The chemical problem at this site was how to cover an acidic stretch of β-strand, a neighbouring helix and a few hydrophobic side chains without leaving buried polar groups short of partners. The site belongs to a flavin reductase-like domain-containing protein from Streptomyces, and the binder was a nanobody, examined as a ranked series of variants. Every structure, gain, loss and tie described here was computed rather than measured.

Target sequence: MNPPTDPPTDPLGDPPAGQVDPAAFRHVLGHVPTSVCVVTTTTARGPVGVTVGSFTSVSLDPPLVVFYGGLRSASARAIVDAGRFRVNVLAEDQHEVCAAFAGRAADRFGTGTWDLAAPAGPRLDGALAWLECDVEDSYPAGDHLAVVGRVRHPEAADGRRGPLVFQRGRLSRLDPATARHTPTHPFDWWGI

Starting nanobody: QVQLVESGGALVQPGGSLRLSCAASGFILSISSAHWYRQAPGKEREWVAGISSDESFTSYEDSVEGRFTISRDDARNTVYLQMNSLKPEDTAVYYCAALVQLAEGYTRLYWGQGTQVTVSS

Folding the sequences together gives this model.
Amino acid sequence: MNPPTDPPTDPLGDPPAGQVDPAAFRHVLGHVPTSVCVVTTTTARGPVGVTVGSFTSVSLDPPLVVFYGGLRSASARAIVDAGRFRVNVLAEDQHEVCAAFAGRAADRFGTGTWDLAAPAGPRLDGALAWLECDVEDSYPAGDHLAVVGRVRHPEAADGRRGPLVFQRGRLSRLDPATARHTPTHPFDWWGI
Amino acid sequence: QVQLVESGGALVQPGGSLRLSCAASGFILSISSAHWYRQAPGKEREWVAGISSDESFTSYEDSVEGRFTISRDDARNTVYLQMNSLKPEDTAVYYCAALVQLAEGYTRLYWGQGTQVTVSS
């Protein structure tokens, strides 16, 4: 990542670069709200899943998404080894599912209602949305593994529930009374 | 550069069998996971079967389960699809898709060019 240049950035004789304090980094990034998803797959040893706050869209054509798992995450590696996965986008009332998959709970799939035989991986009943994916790429990104998925089948729930949101170390929900329409000018907004 | 090459597609009568092969070549560490897809005329490409990196898990689309078997030979960097009890509905171009490990921690999905399977009476 190139910080300034214009021109930046000064090549020689720059002041010593400071390290980013991890506590400051986490504090600032905590202001960025994220979705909460459980990414699942099926292995010979049974179903596997992991909670991520890093899920986002990448491309419309081809239809790509990405999530990041810890480089040492057994679940992220199992997903790449299986080559397919399902993204379960958590609804606002599914904080207990989030907790079960964020920790090291022994029976993660005992929380929530799951179709364990669903294509690409276990499907969470009551989720906001689901995406069946093939693994398109994976690569290390610092202390994480980037996993790019090609979406084969996207699905949204019929209901009107909002998402589970993570911000500033807290799980929250959106207030629908404050929702606003986006501006209609096409060049100001490029949606997924 | 990495290439996947399918072979084994042919014209066969209903009830017949075929074995498709998908050979990976180029500078690779291994095949991680692999899949077969098919595309019939006028239809979208659909997933048919998949196999995990350690061969321990295979999965199949409902209409082919019990008739098709995916397998792999890692020494030859090759993936197979054994197709038995073939039906006219299985007529399609069959594509191999393999998630190839290029280096430790780096994988990428590659596609073959396809092989035609035709089942007709």

Numbering runs sequentially along each chain, with no antibody scheme, and all swaps were in the binder. At the start, CDR3 lay along the target from Glu136 to Pro140, CDR1 and CDR2 sat around the target helix at Val80 to Ala82, and framework residues Tyr37 and Trp47 also reached the target.

## Mutant 1: position 33

Ser33 to His was predicted to be highly unfavorable for binding. The CDR1 serine had just grazed target Val80 through Gly83, and with histidine the complex could not be placed reliably. An imidazole ring may have been too bulky so near the helix.

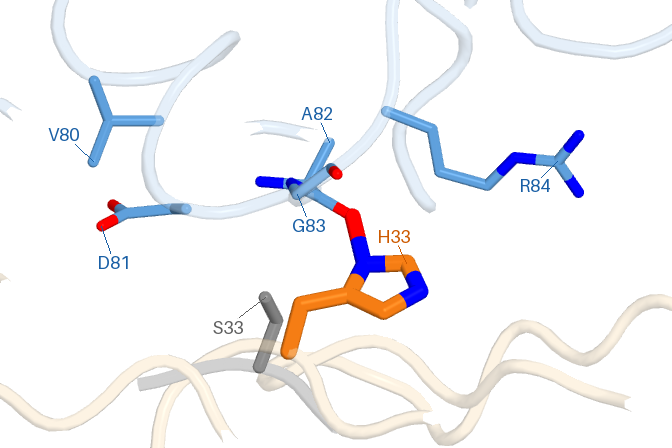
Ser33 to His beside target Val80 through Arg84, with the old side chain gray, the new one orange and target residues blue. Here and below, any dashes link polar atoms that lie close in one sampled model; the text goes by what most predictions agree on, which may be fewer bonds.

## Mutant 2: positions 53 and 108

Grafting Ser53 to Tyr and Arg108 to Asn onto the running best greatly loosened its predicted grip. Ser53 in CDR2 had brushed target Asp81, while Arg108 in CDR3 had formed a salt bridge with target Asp137. No dependable pose emerged, and added bulk, lost charge or both could have been responsible.

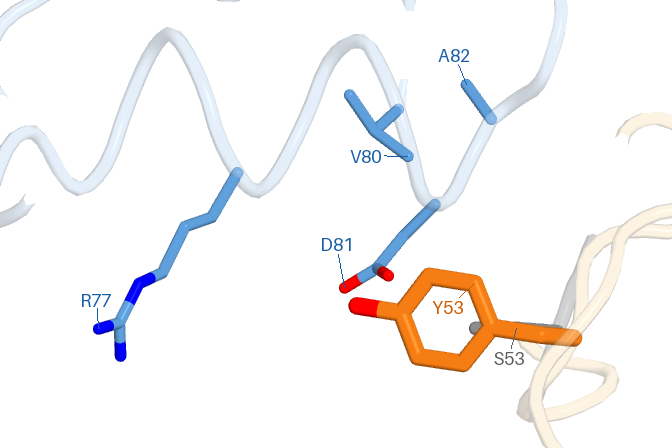
Ser53 to Tyr, overlaid on the earlier pose, near target Arg77, Val80, Asp81 and Ala82.

## Mutant 3: position 105

Gly105 to Asp, set against the running best, came out far worse in the prediction. This CDR3 glycine had lain lightly against target Ser138, Tyr139, Pro140 and Leu145. The mutant's placement was uncertain, but a carboxylate would plausibly be costly to desolvate beside that largely nonpolar patch.

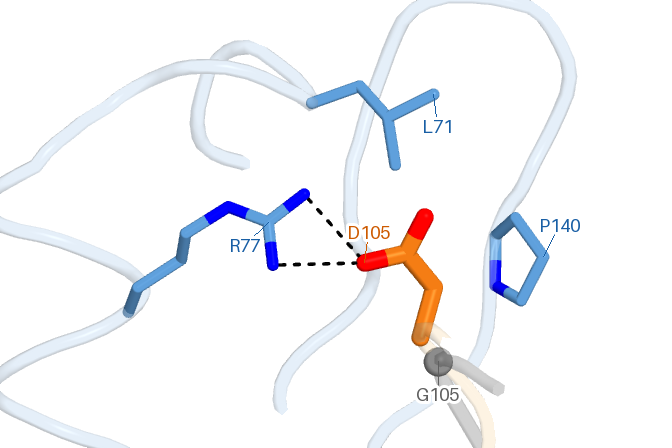
Gly105 to Asp with target Leu71, Arg77 and Pro140.

## Mutant 4: position 108

When Arg108 to Asn was introduced alone, predicted binding weakened sharply, and no convincing complex remained. Short, neutral asparagine cannot reproduce arginine's salt bridge to target Asp137, which was a likely cause. This swap was thus enough to explain mutant 2, leaving the effect of Tyr53 unknown.

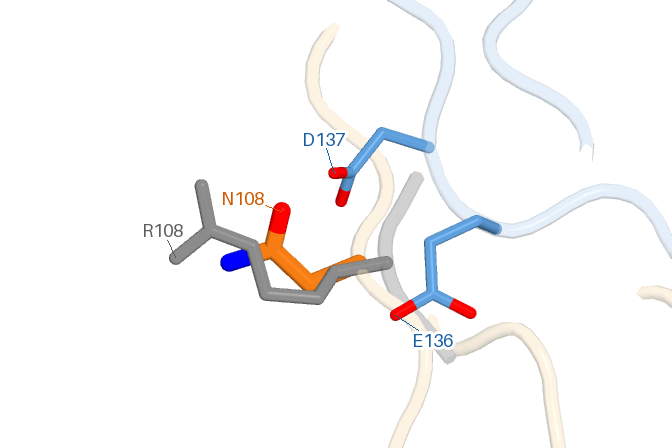
Arg108 to Asn, overlaid on the earlier pose, near target Glu136 and Asp137.

## Mutant 5: positions 107 and 109

The variant with Thr107 to His and Leu109 to Tyr was expected to bind much less strongly. Both original CDR3 residues had made backbone-to-backbone hydrogen bonds, Thr107 with target Ser138 and Leu109 with target Glu136. Larger rings may have disturbed this strand-like pairing, though there was no reliable pose to show it and neither swap was tested alone.

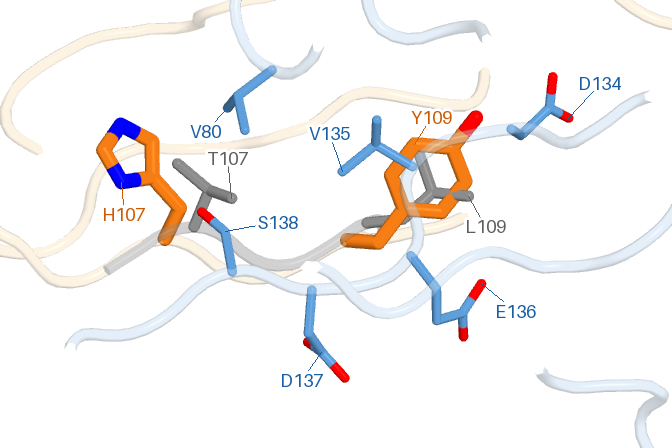
Thr107 to His and Leu109 to Tyr, overlaid on the earlier pose, along target Asp134 through Ser138.

## Mutant 6: positions 34 and 106

Ala34 to Met together with Tyr106 to Arg was computed to be strongly unfavorable. Ala34 in CDR1 had made no lasting target contact, whereas Tyr106 in CDR3 had rested on target Tyr139 and Pro140. The binding mode became uncertain. Arginine may have sacrificed ring packing, or methionine may have strained the nanobody itself.

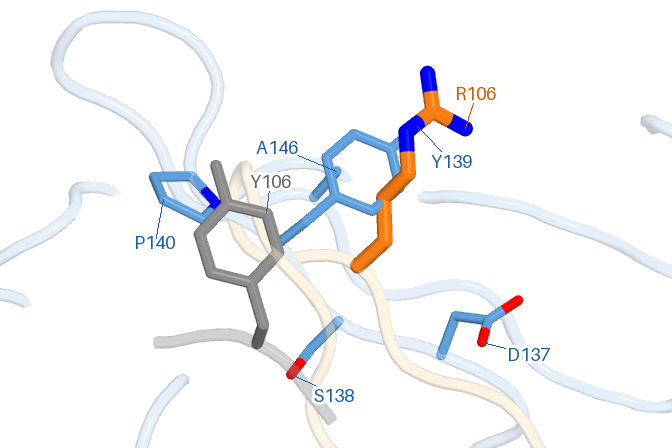
Tyr106 to Arg, overlaid on the earlier pose, near target Asp137 through Pro140.

## Mutant 7: position 99

Putting Leu99 to Tyr into the running best made its modelled hold far weaker. The CDR3 leucine had nestled against target Val80 and Val135, a good aliphatic match. The mutant gave no trustworthy pose, perhaps because a longer, rigid ring with a polar tip could not fit there.

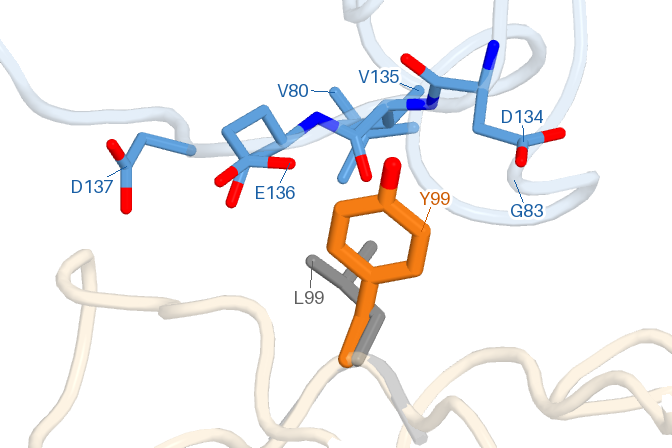
Leu99 to Tyr, overlaid on the earlier pose, near target Val80, Gly83 and Val135.

## Mutant 8: position 52

Ser52 to Thr ranked better than the running best in the prediction and was carried forward. The CDR2 serine had hardly reached target Asp81, but threonine packed against it. The extra methyl group probably filled a small gap while preserving a hydroxyl suited to the polar surroundings.

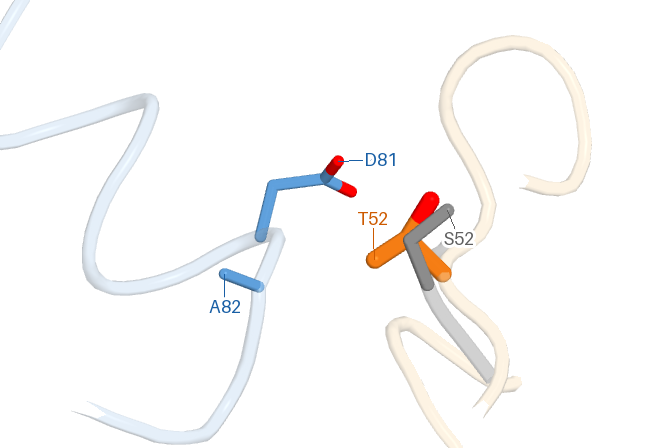
Ser52 to Thr beside target Asp81 and Ala82.

## Mutant 9: positions 32 and 54

With Ser32 to Asn and Asp54 to Glu introduced, predicted binding improved, and both joined Thr52 in the running best. In CDR1, Asn32 gave up serine's faint contact with target Val80 and Asp81. In CDR2, Glu54 lost aspartate's salt bridge to target Arg45, kept the backbone hydrogen bond to target Asp81 and stayed near that like charge. These contacts did not explain the gain, and neither swap could be credited separately.

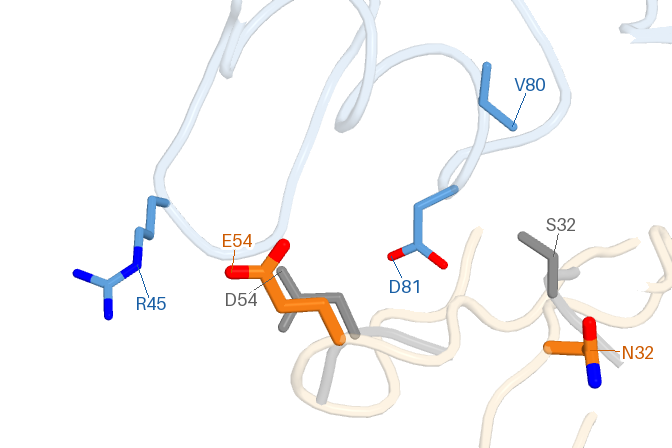
Asp54 to Glu and Ser32 to Asn with target Arg45, Val80 and Asp81.

## Mutant 10: position 33

The Ser33 to Tyr variant was predicted to bind far less strongly. Serine had skimmed target Val80 and Asp81, and tyrosine, like histidine earlier, left no credible pose. The shared result suggested that there was too little room for a ring.

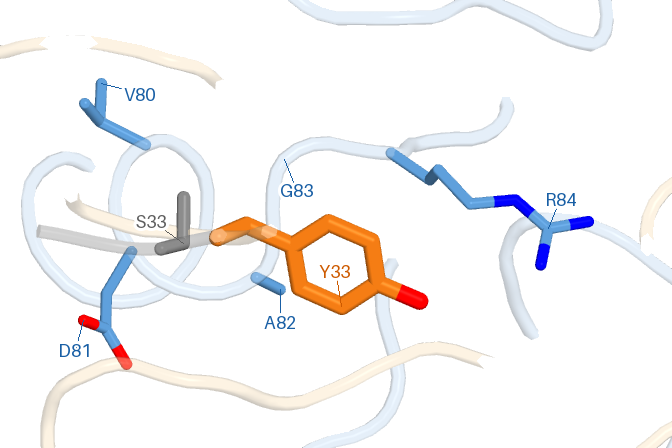
Ser33 to Tyr beside target Val80 through Arg84.

## Mutant 11: position 105

Gly105 to His was roughly neutral for predicted binding and was not kept. Histidine leaned on target Leu71 and Pro140, and binder Thr107 gained packing against target Val80, yet the added contact brought no clear benefit. Since a side chain could fit here, aspartate's earlier problem looked more like charge than size.

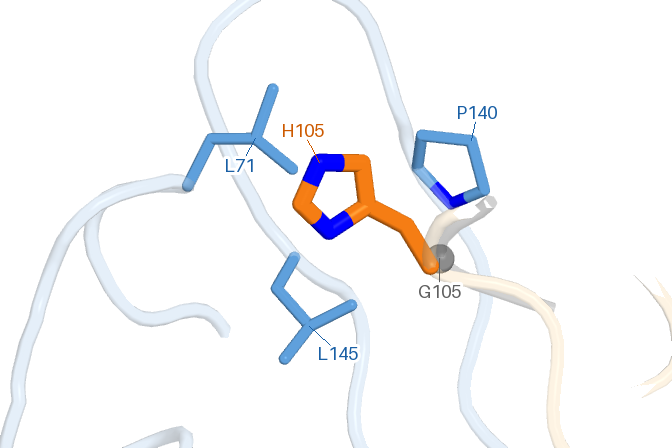
Gly105 to His with target Leu71, Pro140 and Leu145.

## Mutant 12: positions 52 and 109

Adding Thr52 to Arg and Leu109 to Lys to the running best severely loosened its computed grip. Arg52 still packed against target Asp81, extended to Ala82 and hydrogen-bonded to the backbone of target Thr42. Lys109 kept leucine's contacts with target Glu136 and added a salt bridge to target Asp134. However, binder Ser53 and Glu54 both lost their backbone hydrogen bonds to target Asp81, a disruption of CDR2 that may have outweighed the new contacts.

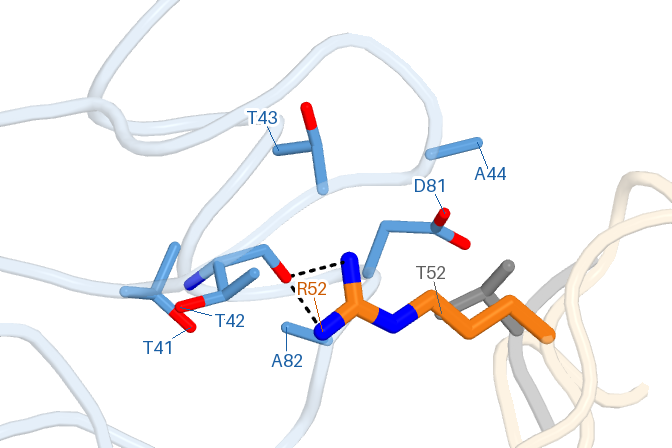
Thr52 to Arg near target Thr41 through Ala44, Asp81 and Ala82.

## Mutant 13: position 105

Gly105 to Tyr was modelled as about equivalent to the running best, so glycine stayed. Like histidine, tyrosine settled against target Leu71 and Pro140. Its packing may only have repaid the loss of glycine's backbone freedom.

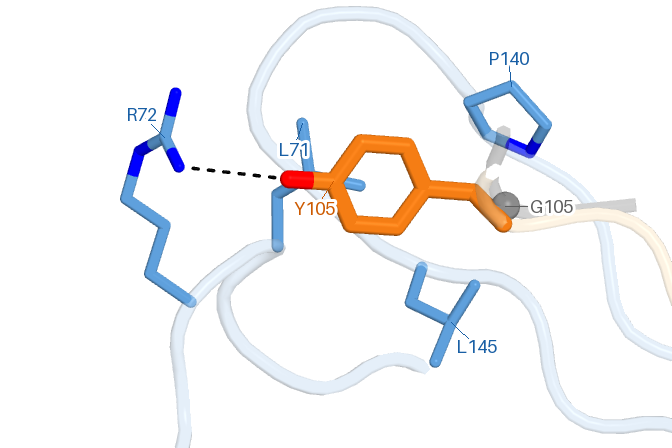
Gly105 to Tyr with target Leu71, Arg72, Pro140 and Leu145.

## Mutant 14: position 107

Once Thr107 to Asp was introduced, expected binding fell steeply. Threonine had hydrogen-bonded to both the backbone and side chain of target Ser138, and the mutant could not be positioned with confidence. Aspartate is a poorer strand former and would bring negative charge near target Asp137, either of which could have undermined the pairing.

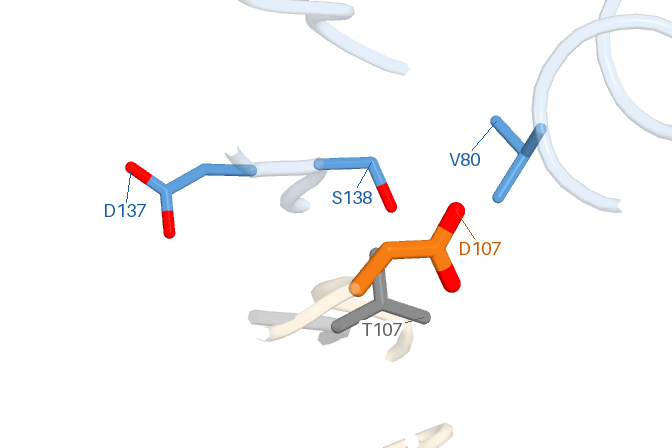
Thr107 to Asp, overlaid on the earlier pose, near target Val80, Asp137 and Ser138.

## Mutant 15: position 52

The Thr52 to Ser variant was predicted to bind less strongly, so threonine remained. The reversal reduced packing against target Asp81 to a glancing touch. This mirrored mutant 8 and suggested that the methyl group still mattered with Asn32 and Glu54 in the binder.

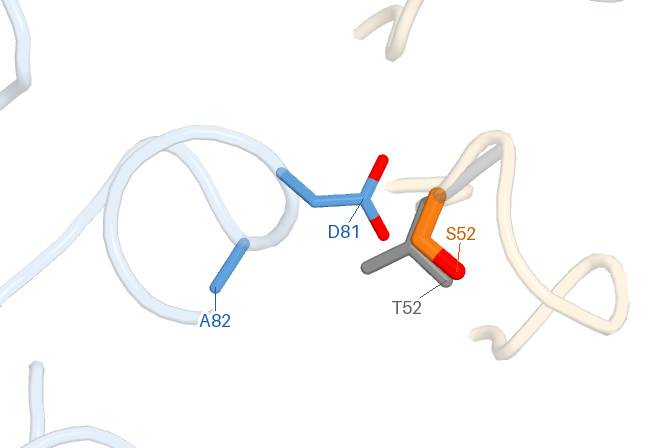
Thr52 to Ser beside target Asp81 and Ala82.

## Mutant 16: positions 57 and 106

Phe57 to Leu combined with Tyr106 to Met was very unfavorable for modelled binding. Phe57 in CDR2 had covered target Thr42, Thr43 and Ala44, and Tyr106 had lain against target Tyr139 and Pro140. Although both replacements were hydrophobic, no well-defined complex resulted, hinting that at least one position needed a flat aromatic face.

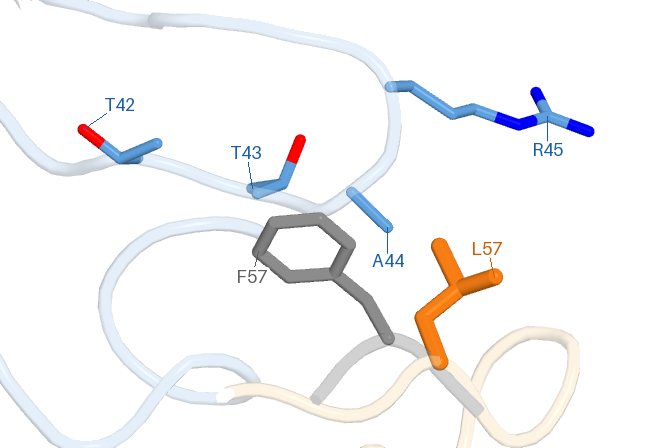
Phe57 to Leu beside target Thr42 through Arg45.

## Mutant 17: positions 106 and 108

Grafting Tyr106 to Phe and Arg108 to Lys onto the running best weakened its predicted hold drastically. The swaps preserved a ring for target Tyr139 and Pro140 and a positive charge for target Asp137, yet the pose became unreliable. The tyrosine hydroxyl, arginine's reach and hydrogen-bonding geometry, or both may have mattered.

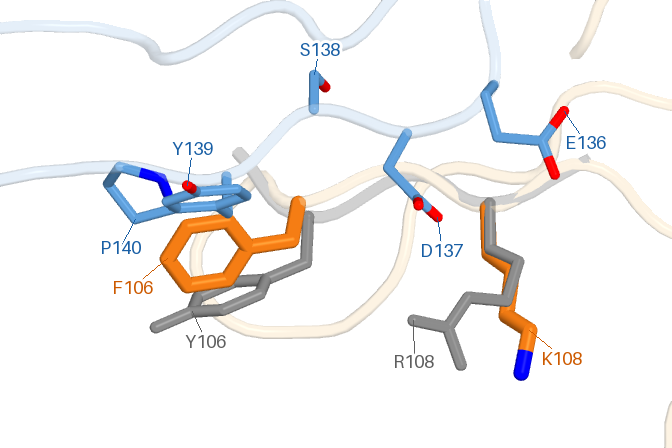
Tyr106 to Phe and Arg108 to Lys, overlaid on the earlier pose, along target Glu136 through Pro140.

## Mutant 18: position 109

Leu109 to Lys alone was predicted to be better than the running best and was kept. Lysine retained the backbone pairing with target Glu136 and traded packing on that residue for a hydrogen bond to the backbone of target Val135. Elsewhere, binder Glu55 gained packing against target Arg45, binder Leu99 reached target Gly83, and binder Glu104 formed a salt bridge with target Arg72. Binder Glu54 no longer held its charge close to target Asp81, while binder Thr107 lost a hydrogen bond to the backbone of target Ser138.

A flexible, positive side chain plausibly suited this acidic strand, although the gain may have been spread across these adjustments. The result also pointed to Arg52 as the liability in mutant 12.

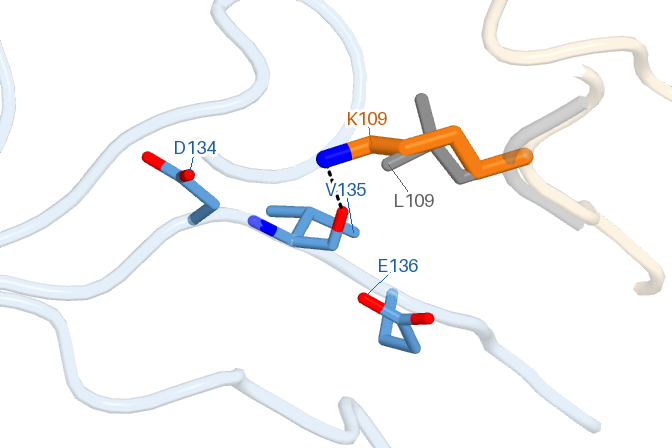
Leu109 to Lys beside target Asp134, Val135 and Glu136.

## What the predictions favored

The overall best was mutant 18, carrying Ser32 to Asn, Ser52 to Thr, Asp54 to Glu and Leu109 to Lys. It ranked far above the start and had a confidently predicted interface.

Final nanobody: QVQLVESGGALVQPGGSLRLSCAASGFILSINSAHWYRQAPGKEREWVAGITSEESFTSYEDSVEGRFTISRDDARNTVYLQMNSLKPEDTAVYYCAALVQLAEGYTRKYWGQGTQVTVSS

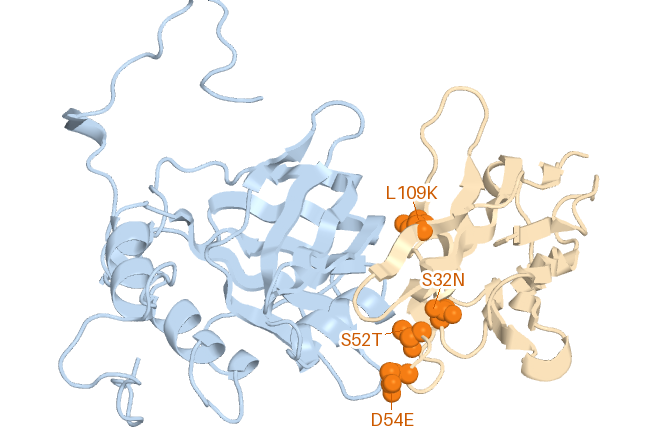
The whole final complex, with the target pale blue, the binder pale orange and side chains that differ from the start as orange spheres.

Along the target strand, the predictions favored a CDR3 that paired backbone to backbone, with threonine at 107 and lysine at 109, flanked by leucine at 99 and tyrosine at 106 for packing. They also favored arginine at 108, although its salt bridge was not among the final model's contacts. Around target Asp81, they favored small polar binder residues: Ser33 and Ser53 for hydrogen bonds and Thr52 for packing, with the backbone at 53 and 54 also engaged. Binder His35, Tyr37, Trp47 and Phe57 supplied further packing, and Glu55 and Glu104 paired with target arginines, but none of these was tested individually.

The swaps to avoid, by these predictions, were rings at binder positions 33 and 99, arginine at 52, aspartate at 105 or 107, and asparagine at 108. Even conservative changes at 106 and 108 were costly when combined. Position 105 tolerated rings without benefiting, and in general extra contacts seemed to matter less than preserving the backbone hydrogen bonds to the target's strand and to its Asp81.